# Side-chain swaps in a minibinder against a heme-binding protein

A lone phenylalanine, the only one in its chain, sits among small residues on a strand surface of the target, a heme-binding protein from Pseudomonadota. A helix and several loops complete the site, which faces a 78-residue minibinder.

Target sequence: MQTEPPTSLEQQLIALIEAHNLSSISVGLIHSSDPDLGIFPSVYAQADGLCGSSGAVGQSLASAVQGALTSLSIQRAKGVDVDLPAVEGLAA

Starting binder: SSRLARYILRKLRIAAEALKQSGVPQIIPLQGYKGASEEEIKRAAREFIELVEKEFNVKVKLTTDKDGKAIVLIRPAQ

Every structure and outcome here comes from computer prediction, and none has been confirmed by experiment. All swaps are in the binder. Each mutant is built from and compared with the reference, the best design so far.

## Gln26Met + Ile71Leu

Gln26, on the binder's first strand, hydrogen-bonds to target Ser54. Ile71, on the third, rests against target Phe40. What happens to predicted binding?

Result: Improvement. Both swaps carry forward into a new reference.

Met26 trades the hydrogen bond for packing against target Ser54 and Gly67, while Leu71 keeps Phe40 and adds target Ile30 and Ser32. A flexible, nonpolar chain plausibly fills the space over a glycine well, though either swap could be responsible.

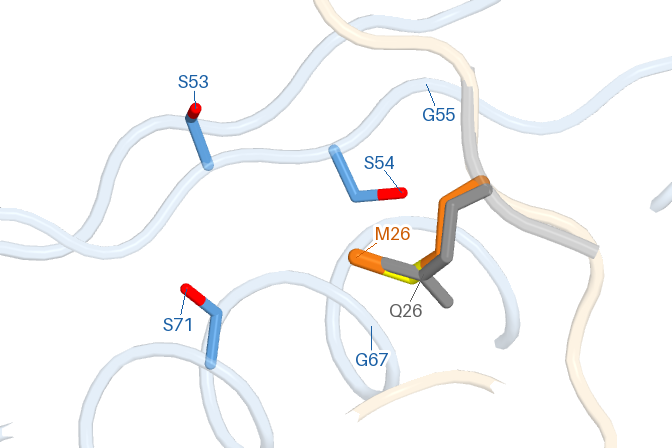
Gln26Met beside target Ser54 and Gly67, with the old side chain gray, the new one orange and target residues blue. The close-ups each come from a single predicted structure, whose polar contacts are dashed; the text follows the consensus of the predictions, so the two can differ.

## Pro25Lys + Ile27Val

Loop residue Pro25 grazes target Ser54 and Gly55. Ile27, on the first strand, nestles among target Phe40, Gly55, Ala56 and Val57 and shares a backbone hydrogen bond with Gly55. What is the expected outcome?

Result: Probably diminished binding. The reference stays.

The shorter Val27 keeps the backbone bond but loses Ala56, and Lys25 makes only glancing contacts. Thinner packing, the new charge or the pairing of the two may be the cost.

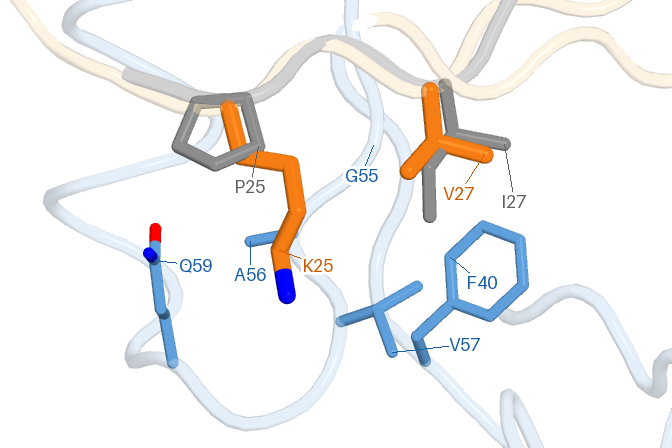
Ile27Val and Pro25Lys with target Phe40, Gly55, Ala56, Val57 and Gln59.

## Asp65Leu + Lys66Glu + Leu73Ile

Asp65, on the second strand, skims target residues 30 to 33. Loop residue Lys66 lies against target His31 and Ser33, bonding backbone to backbone with His31. Leu73, on the third strand, brushes target Leu37 and Val57. How does this mutant fare?

Result: Impaired binding is predicted, so the reference stays.

Ile73 gains packing with target Leu37 and Leu65 remains marginal. Glu66 still touches His31 but loses the backbone bond, suggesting that the binder's loop sits less well.

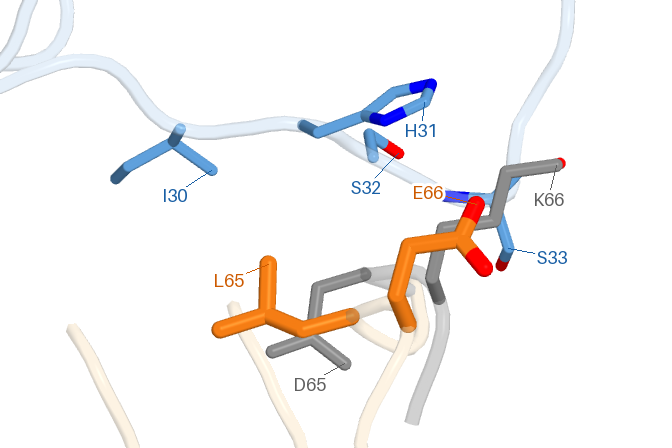
Lys66Glu and Asp65Leu beside target Ile30, His31, Ser32 and Ser33.

## Met26Ser + Gly32Arg + Lys61Tyr

Met26 covers target Ser54 and Gly67, loop residue Gly32 grazes target Leu90, and second-strand Lys61 forms a salt bridge with target Asp34. Is predicted binding lost, kept or gained?

Result: It declines sharply. The reference stays.

Ser26 hardly reaches the target, and neither Arg32 nor Tyr61 finds a lasting partner. Losing both packing and a charge pair probably hurts, and replacing glycine may also strain the loop.

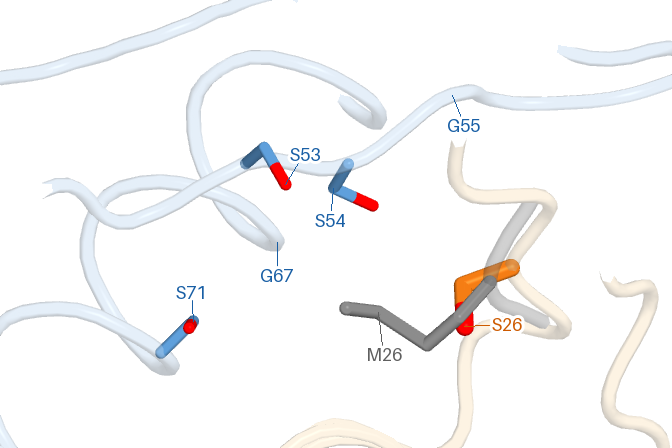
Met26Ser with target Ser53, Ser54, Gly55, Gly67 and Ser71.

## Ile14Thr + Gln21Ile + Gln31Leu

On the binder's helix, Ile14 meets target Ser71, Gln75 and Lys78, and Gln21 meets target Ile74. Loop residue Gln31 skims target Tyr44. What consequence do these swaps have?

Result: Modelled binding becomes weaker. The reference stays.

Thr14 retains only Ser71. Ile21 adds target Thr70, and Leu31 remains peripheral. The smaller, more polar threonine likely leaves the helices less snugly fitted.

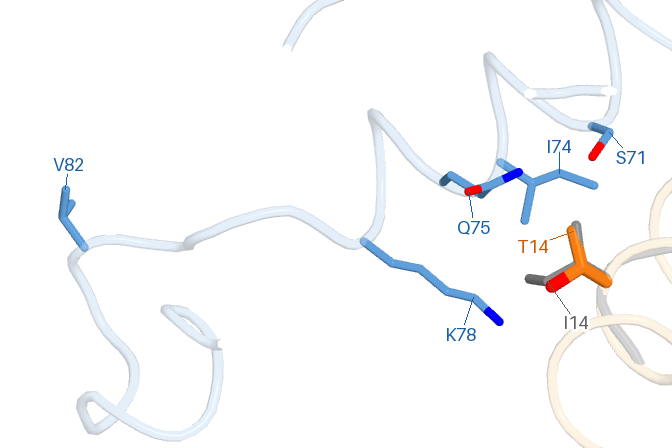
Ile14Thr facing target Ser71, Ile74, Gln75 and Lys78.

## Tyr7Phe + Pro25Asp + Pro29Ser

Helix residue Tyr7 leans on target Asp83. Pro25 grazes target Ser54 and Gly55, and first-strand Pro29 grazes target Ile30, Ser42 and Tyr44. Is this a gain or a loss for predicted binding?

Result: Seemingly a gain. All three swaps enter the new reference.

Phe7 has no lasting target contact, and Asp25 and Ser29 touch only lightly. Binder Ile27, however, gains a hydrogen bond from its backbone to target Ser54. Proline restricts the backbone, so removing it nearby may let the strand settle.

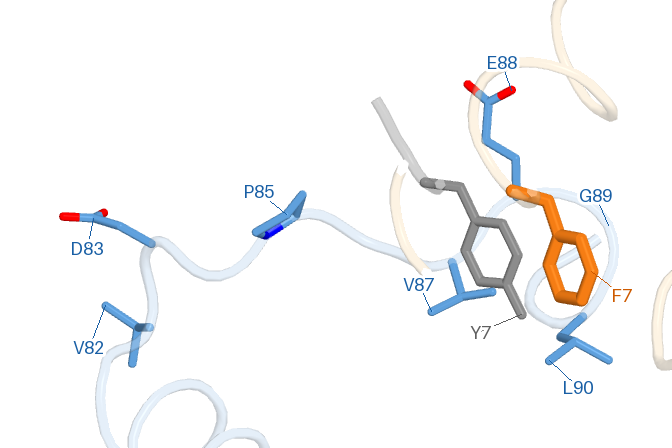
Tyr7Phe near target Val82, Asp83, Pro85 and Val87.

## Gln21Lys + Val24Asn + Ile27Asp

Gln21 touches target Ile74, loop residue Val24 touches target Gln66, and Ile27 sits among target Phe40, Ala56 and Val57. In brief, how does predicted binding respond?

Result: Steep decline. The reference stays.

The mutant cannot be placed reliably on the target, so its contacts are unknown. Burying aspartate among nonpolar groups is costly, making Asp27 a likely but unproven cause.

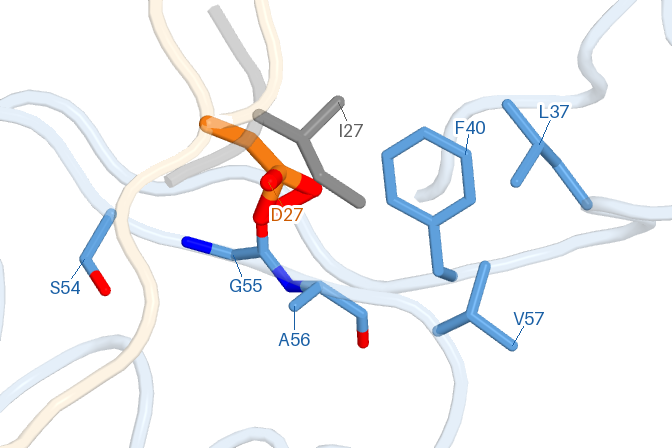
Ile27Asp with target Leu37, Phe40, Gly55, Ala56 and Val57.

## Asp25His + Gly32Phe

Asp25 skims target Ser54, Gly55 and Val57, while Gly32 has no regular partner. What is the expected outcome for these loop swaps?

Result: Probably much diminished binding. The reference stays.

No trustworthy arrangement of the complex emerges, and the old contacts do not explain why. Glycine permits backbone angles that other residues resist, so Phe32 might distort the binder itself.

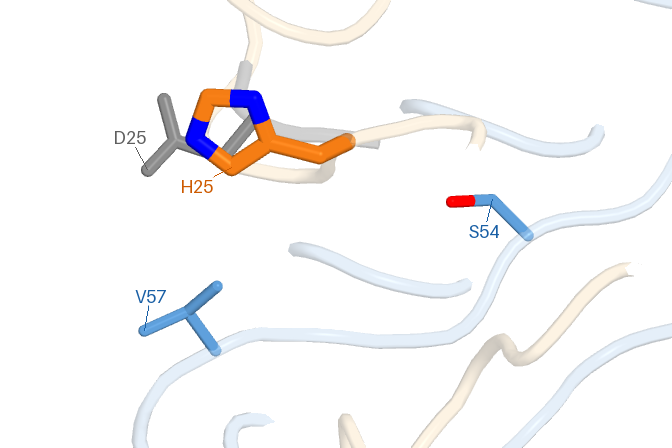
Asp25His near target Ser54 and Val57, with the mutant laid onto the earlier design's pose.

## Ser22Leu + Ile27Lys + Lys61Phe

Helix residue Ser22 fits against target Gln66 and Thr70, Ile27 occupies the patch by target Phe40, and Lys61 pairs with target Asp34. How would you characterise the outcome?

Result: Severely impaired binding is predicted. The reference stays.

The binder's position is again too uncertain to read. A charge in the nonpolar patch, extra bulk between the helices and removal of the salt bridge could each contribute.

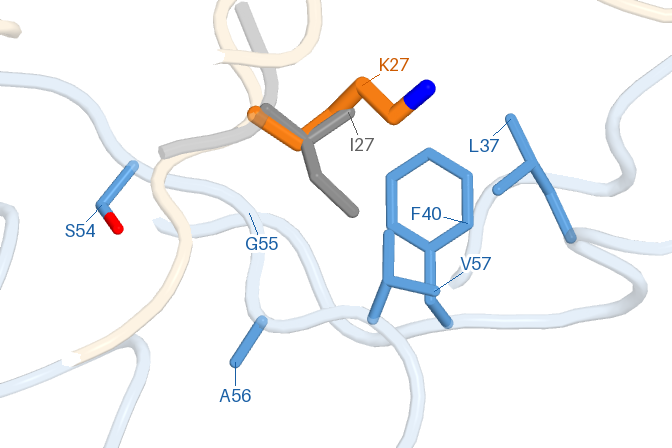
Ile27Lys with target Leu37, Phe40, Gly55, Ala56 and Val57.

## Met26Phe + Thr64Asp

Met26 lies over target Ser54 and Gly67. Thr64, on the second strand, hydrogen-bonds through its backbone to target Ser32 and Ser33, and through its side chain to Ser33. Is predicted binding lost, kept or gained?

Result: It declines. The reference stays.

Asp64 keeps only the backbone bonds. Phe26 touches the same residues as methionine, but neighbouring Ile27 loses target Ala56 and its bond to Ser54. The rigid ring may nudge the strand out of place.

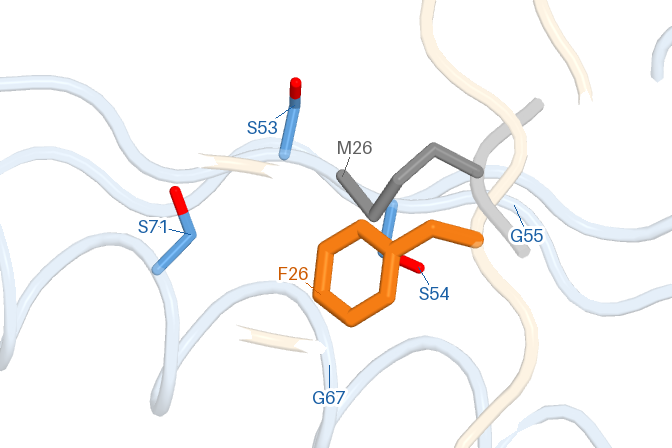
Met26Phe beside target Ser54, Gly55 and Gly67.

## Phe7Tyr + Arg10His + Gly32Met

Phe7 and Gly32 make no consistent target contact, and helix residue Arg10 brushes target Gln75 and Pro85. What consequence do these swaps have?

Result: Computed binding becomes much weaker. The reference stays.

His10 loses touch, while Tyr7 reaches target Val87 and Met32 reaches target Tyr44. These contacts do not account for so large a drop. Another replacement of Gly32 coincides with a heavy loss, hinting that the loop needs glycine.

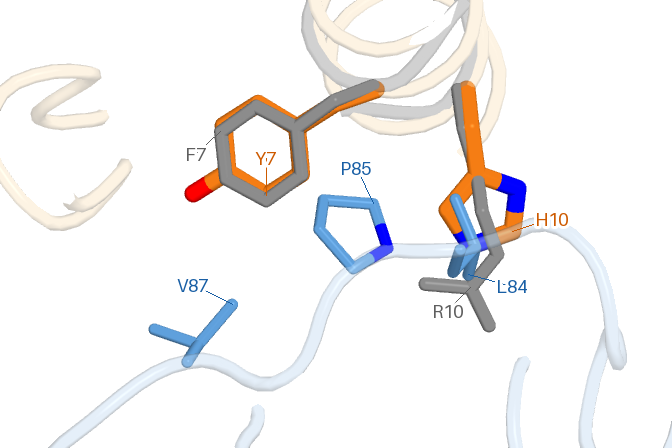
Phe7Tyr and Arg10His near target Leu84, Pro85 and Val87, with the old binder laid onto the new pose.

## Glu17Gln + Met26Tyr

Helix residue Glu17 rests on target Ile74 and forms a salt bridge with target Lys78. Met26 covers target Ser54 and Gly67. Is this a predicted gain or loss?

Result: Seemingly a large loss. The reference stays.

Neutral Gln17 keeps Ile74 but gives up the salt bridge. Tyr26 adds a hydrogen bond to the Gly67 backbone, yet Ile27 loses the same contacts as it does beside Phe26. The missing charge and an ill-fitting ring may both matter.

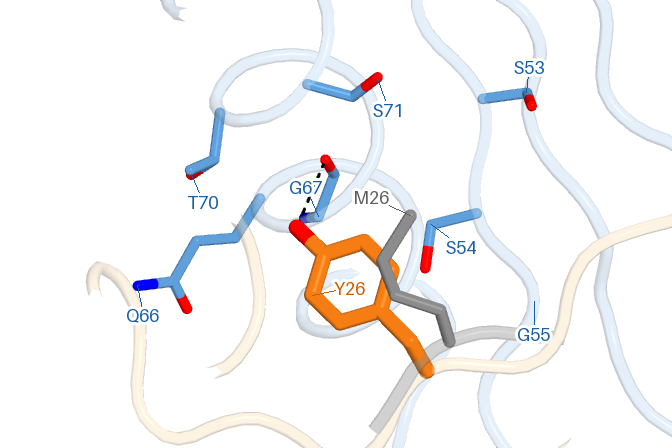
Met26Tyr among target Ser54, Gln66, Gly67, Thr70 and Ser71.

## Phe7Tyr + Asp25Pro

Phe7 has no regular partner, and Asp25 skims target Ser54, Gly55 and Val57. Both swaps restore starting residues. What change in binding is predicted?

Result: None, or nearly. The reference stays.

Tyr7 grazes target Val82 and Leu84, and Pro25 grazes Ser54 and Gly55. Since undoing these swaps costs little, Pro29Ser is the likeliest source of the gain the three made together.

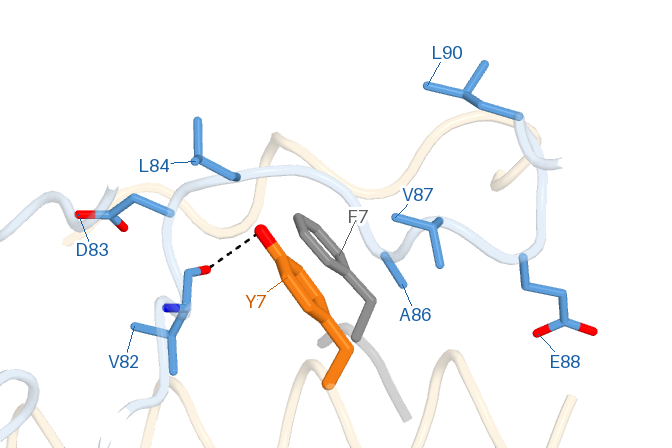
Phe7Tyr near target Val82, Asp83 and Leu84.

## Glu17Leu + Thr64Met + Leu73Phe

Glu17 meets target Ile74 and Lys78, Thr64 bonds to target Ser32 and Ser33, and Leu73 brushes target Leu37 and Val57. What is the expected outcome?

Result: Probably diminished binding. The reference stays.

Leu17 keeps Ile74 without the salt bridge, Met64 keeps only the backbone bonds, and Phe73 presses against Leu37. The added packing apparently fails to repay the polar losses, with the Lys78 charge pair a recurring suspect.

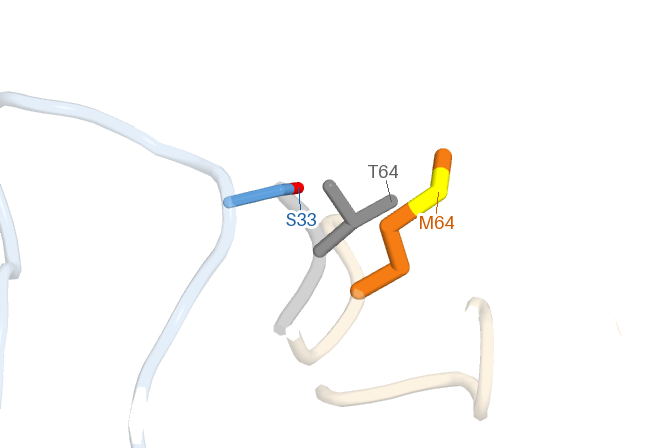
Thr64Met beside target Ser33.

## Phe7Tyr + Ile27Val + Tyr33Phe

Phe7 and loop residue Tyr33 have no lasting target contact. Ile27 touches target Phe40, Gly55, Ala56 and Val57, with backbone bonds to Ser54 and Gly55. How does this mutant fare?

Result: Essentially unchanged binding is predicted. The reference stays.

Tyr7 skims target Leu84 and Phe33 stays clear. Val27 loses Ala56 and Val57 but retains Phe40, Gly55 and the backbone bonds, which seems sufficient here. Valine's earlier setback may therefore reflect Lys25 or the different reference.

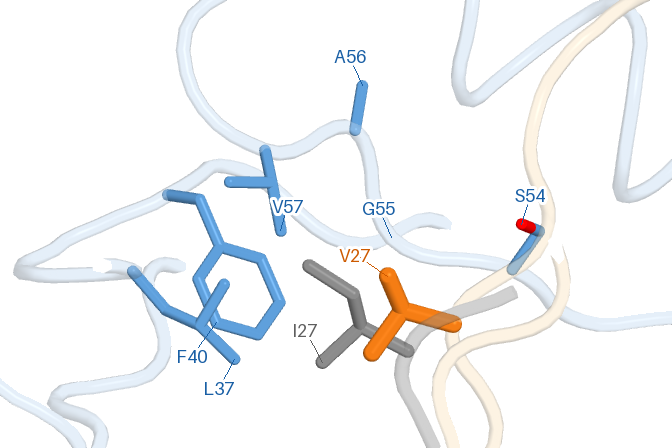
Ile27Val with target Phe40, Ser54, Gly55, Ala56 and Val57.

## Ser2Met + Tyr33Phe + Thr64Glu

Helix residue Ser2 and Tyr33 make no regular target contact, while Thr64 bonds to target Ser32 and Ser33. Is predicted binding lost, kept or gained?

Result: It is roughly preserved. The reference stays.

Met2 and Phe33 remain uninvolved, and Glu64 keeps only its backbone bond to Ser32. Binder Lys61 gains a salt bridge with target Asp36, and binder Thr63 a hydrogen bond to target Asp34, perhaps compensating. Threonine thus appears replaceable at position 64.

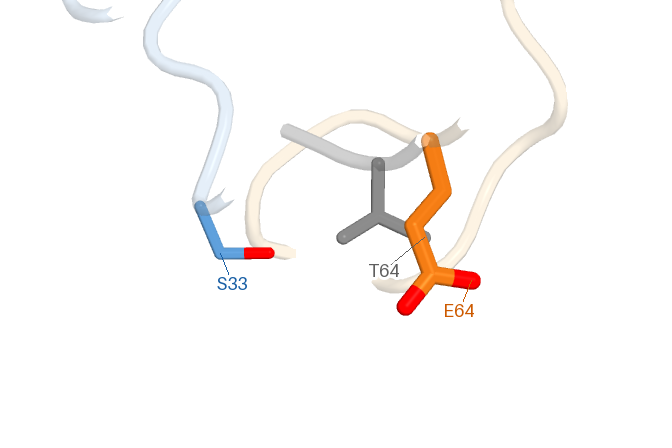
Thr64Glu beside target Ser33.

## Ser2Asp + Asp25Ser

Ser2 has no target partner, and Asp25 grazes target Ser54, Gly55 and Val57. What consequence do these swaps have?

Result: Hardly any; modelled binding is about the same. The reference stays.

Asp2 makes no lasting contact and Ser25 only light ones, while binder Phe7 picks up target Leu84. Position 25 apparently does not need a negative charge.

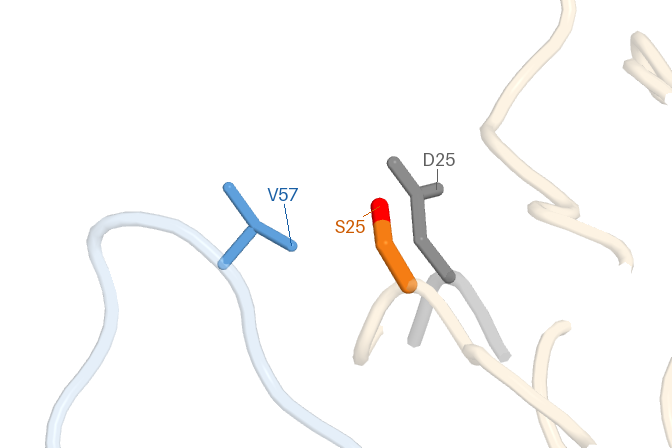
Asp25Ser near target Val57.

## What the target wants

The best design is Tyr7Phe + Pro25Asp + Gln26Met + Pro29Ser + Ile71Leu. Its interface is confidently modelled, and its predicted binding is far better than the starting binder's.

Final binder: SSRLARFILRKLRIAAEALKQSGVDMIISLQGYKGASEEEIKRAAREFIELVEKEFNVKVKLTTDKDGKALVLIRPAQ

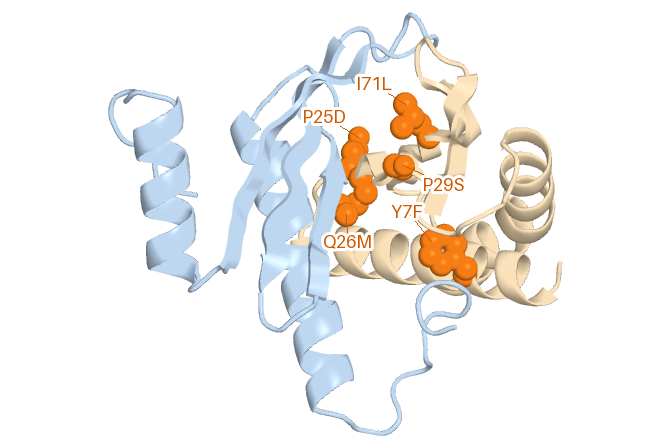
The whole final complex, with the target pale blue, the binder pale orange and side chains that differ from the start as orange spheres.

Because the swaps come in groups, most single-residue preferences are inferences. On the binder's first strand, the predictions favor flexible methionine at 26, over target Ser54 and Gly67, and a branched nonpolar residue at 27, beside target Phe40 and backbone-bonded to Gly55. Serine appears preferable to proline at 29, and Leu71 also covers Phe40.

Along the helix, they favor nonpolar Ile14 against target Ser71 and Gln75, and acidic Glu17 opposite target Lys78, with small Ala18 and Ser22 near target Thr70. At the target loop, they favor basic Lys61 opposite Asp34 and backbone hydrogen bonds from binder positions 64 and 66. Binder positions 2, 7 and 33 tolerate the alternatives tried.

The predictions argue against charge at binder position 27, rings or serine at 26, lysine or histidine at 25, removal of either salt bridge, and bulky replacements for Gly32.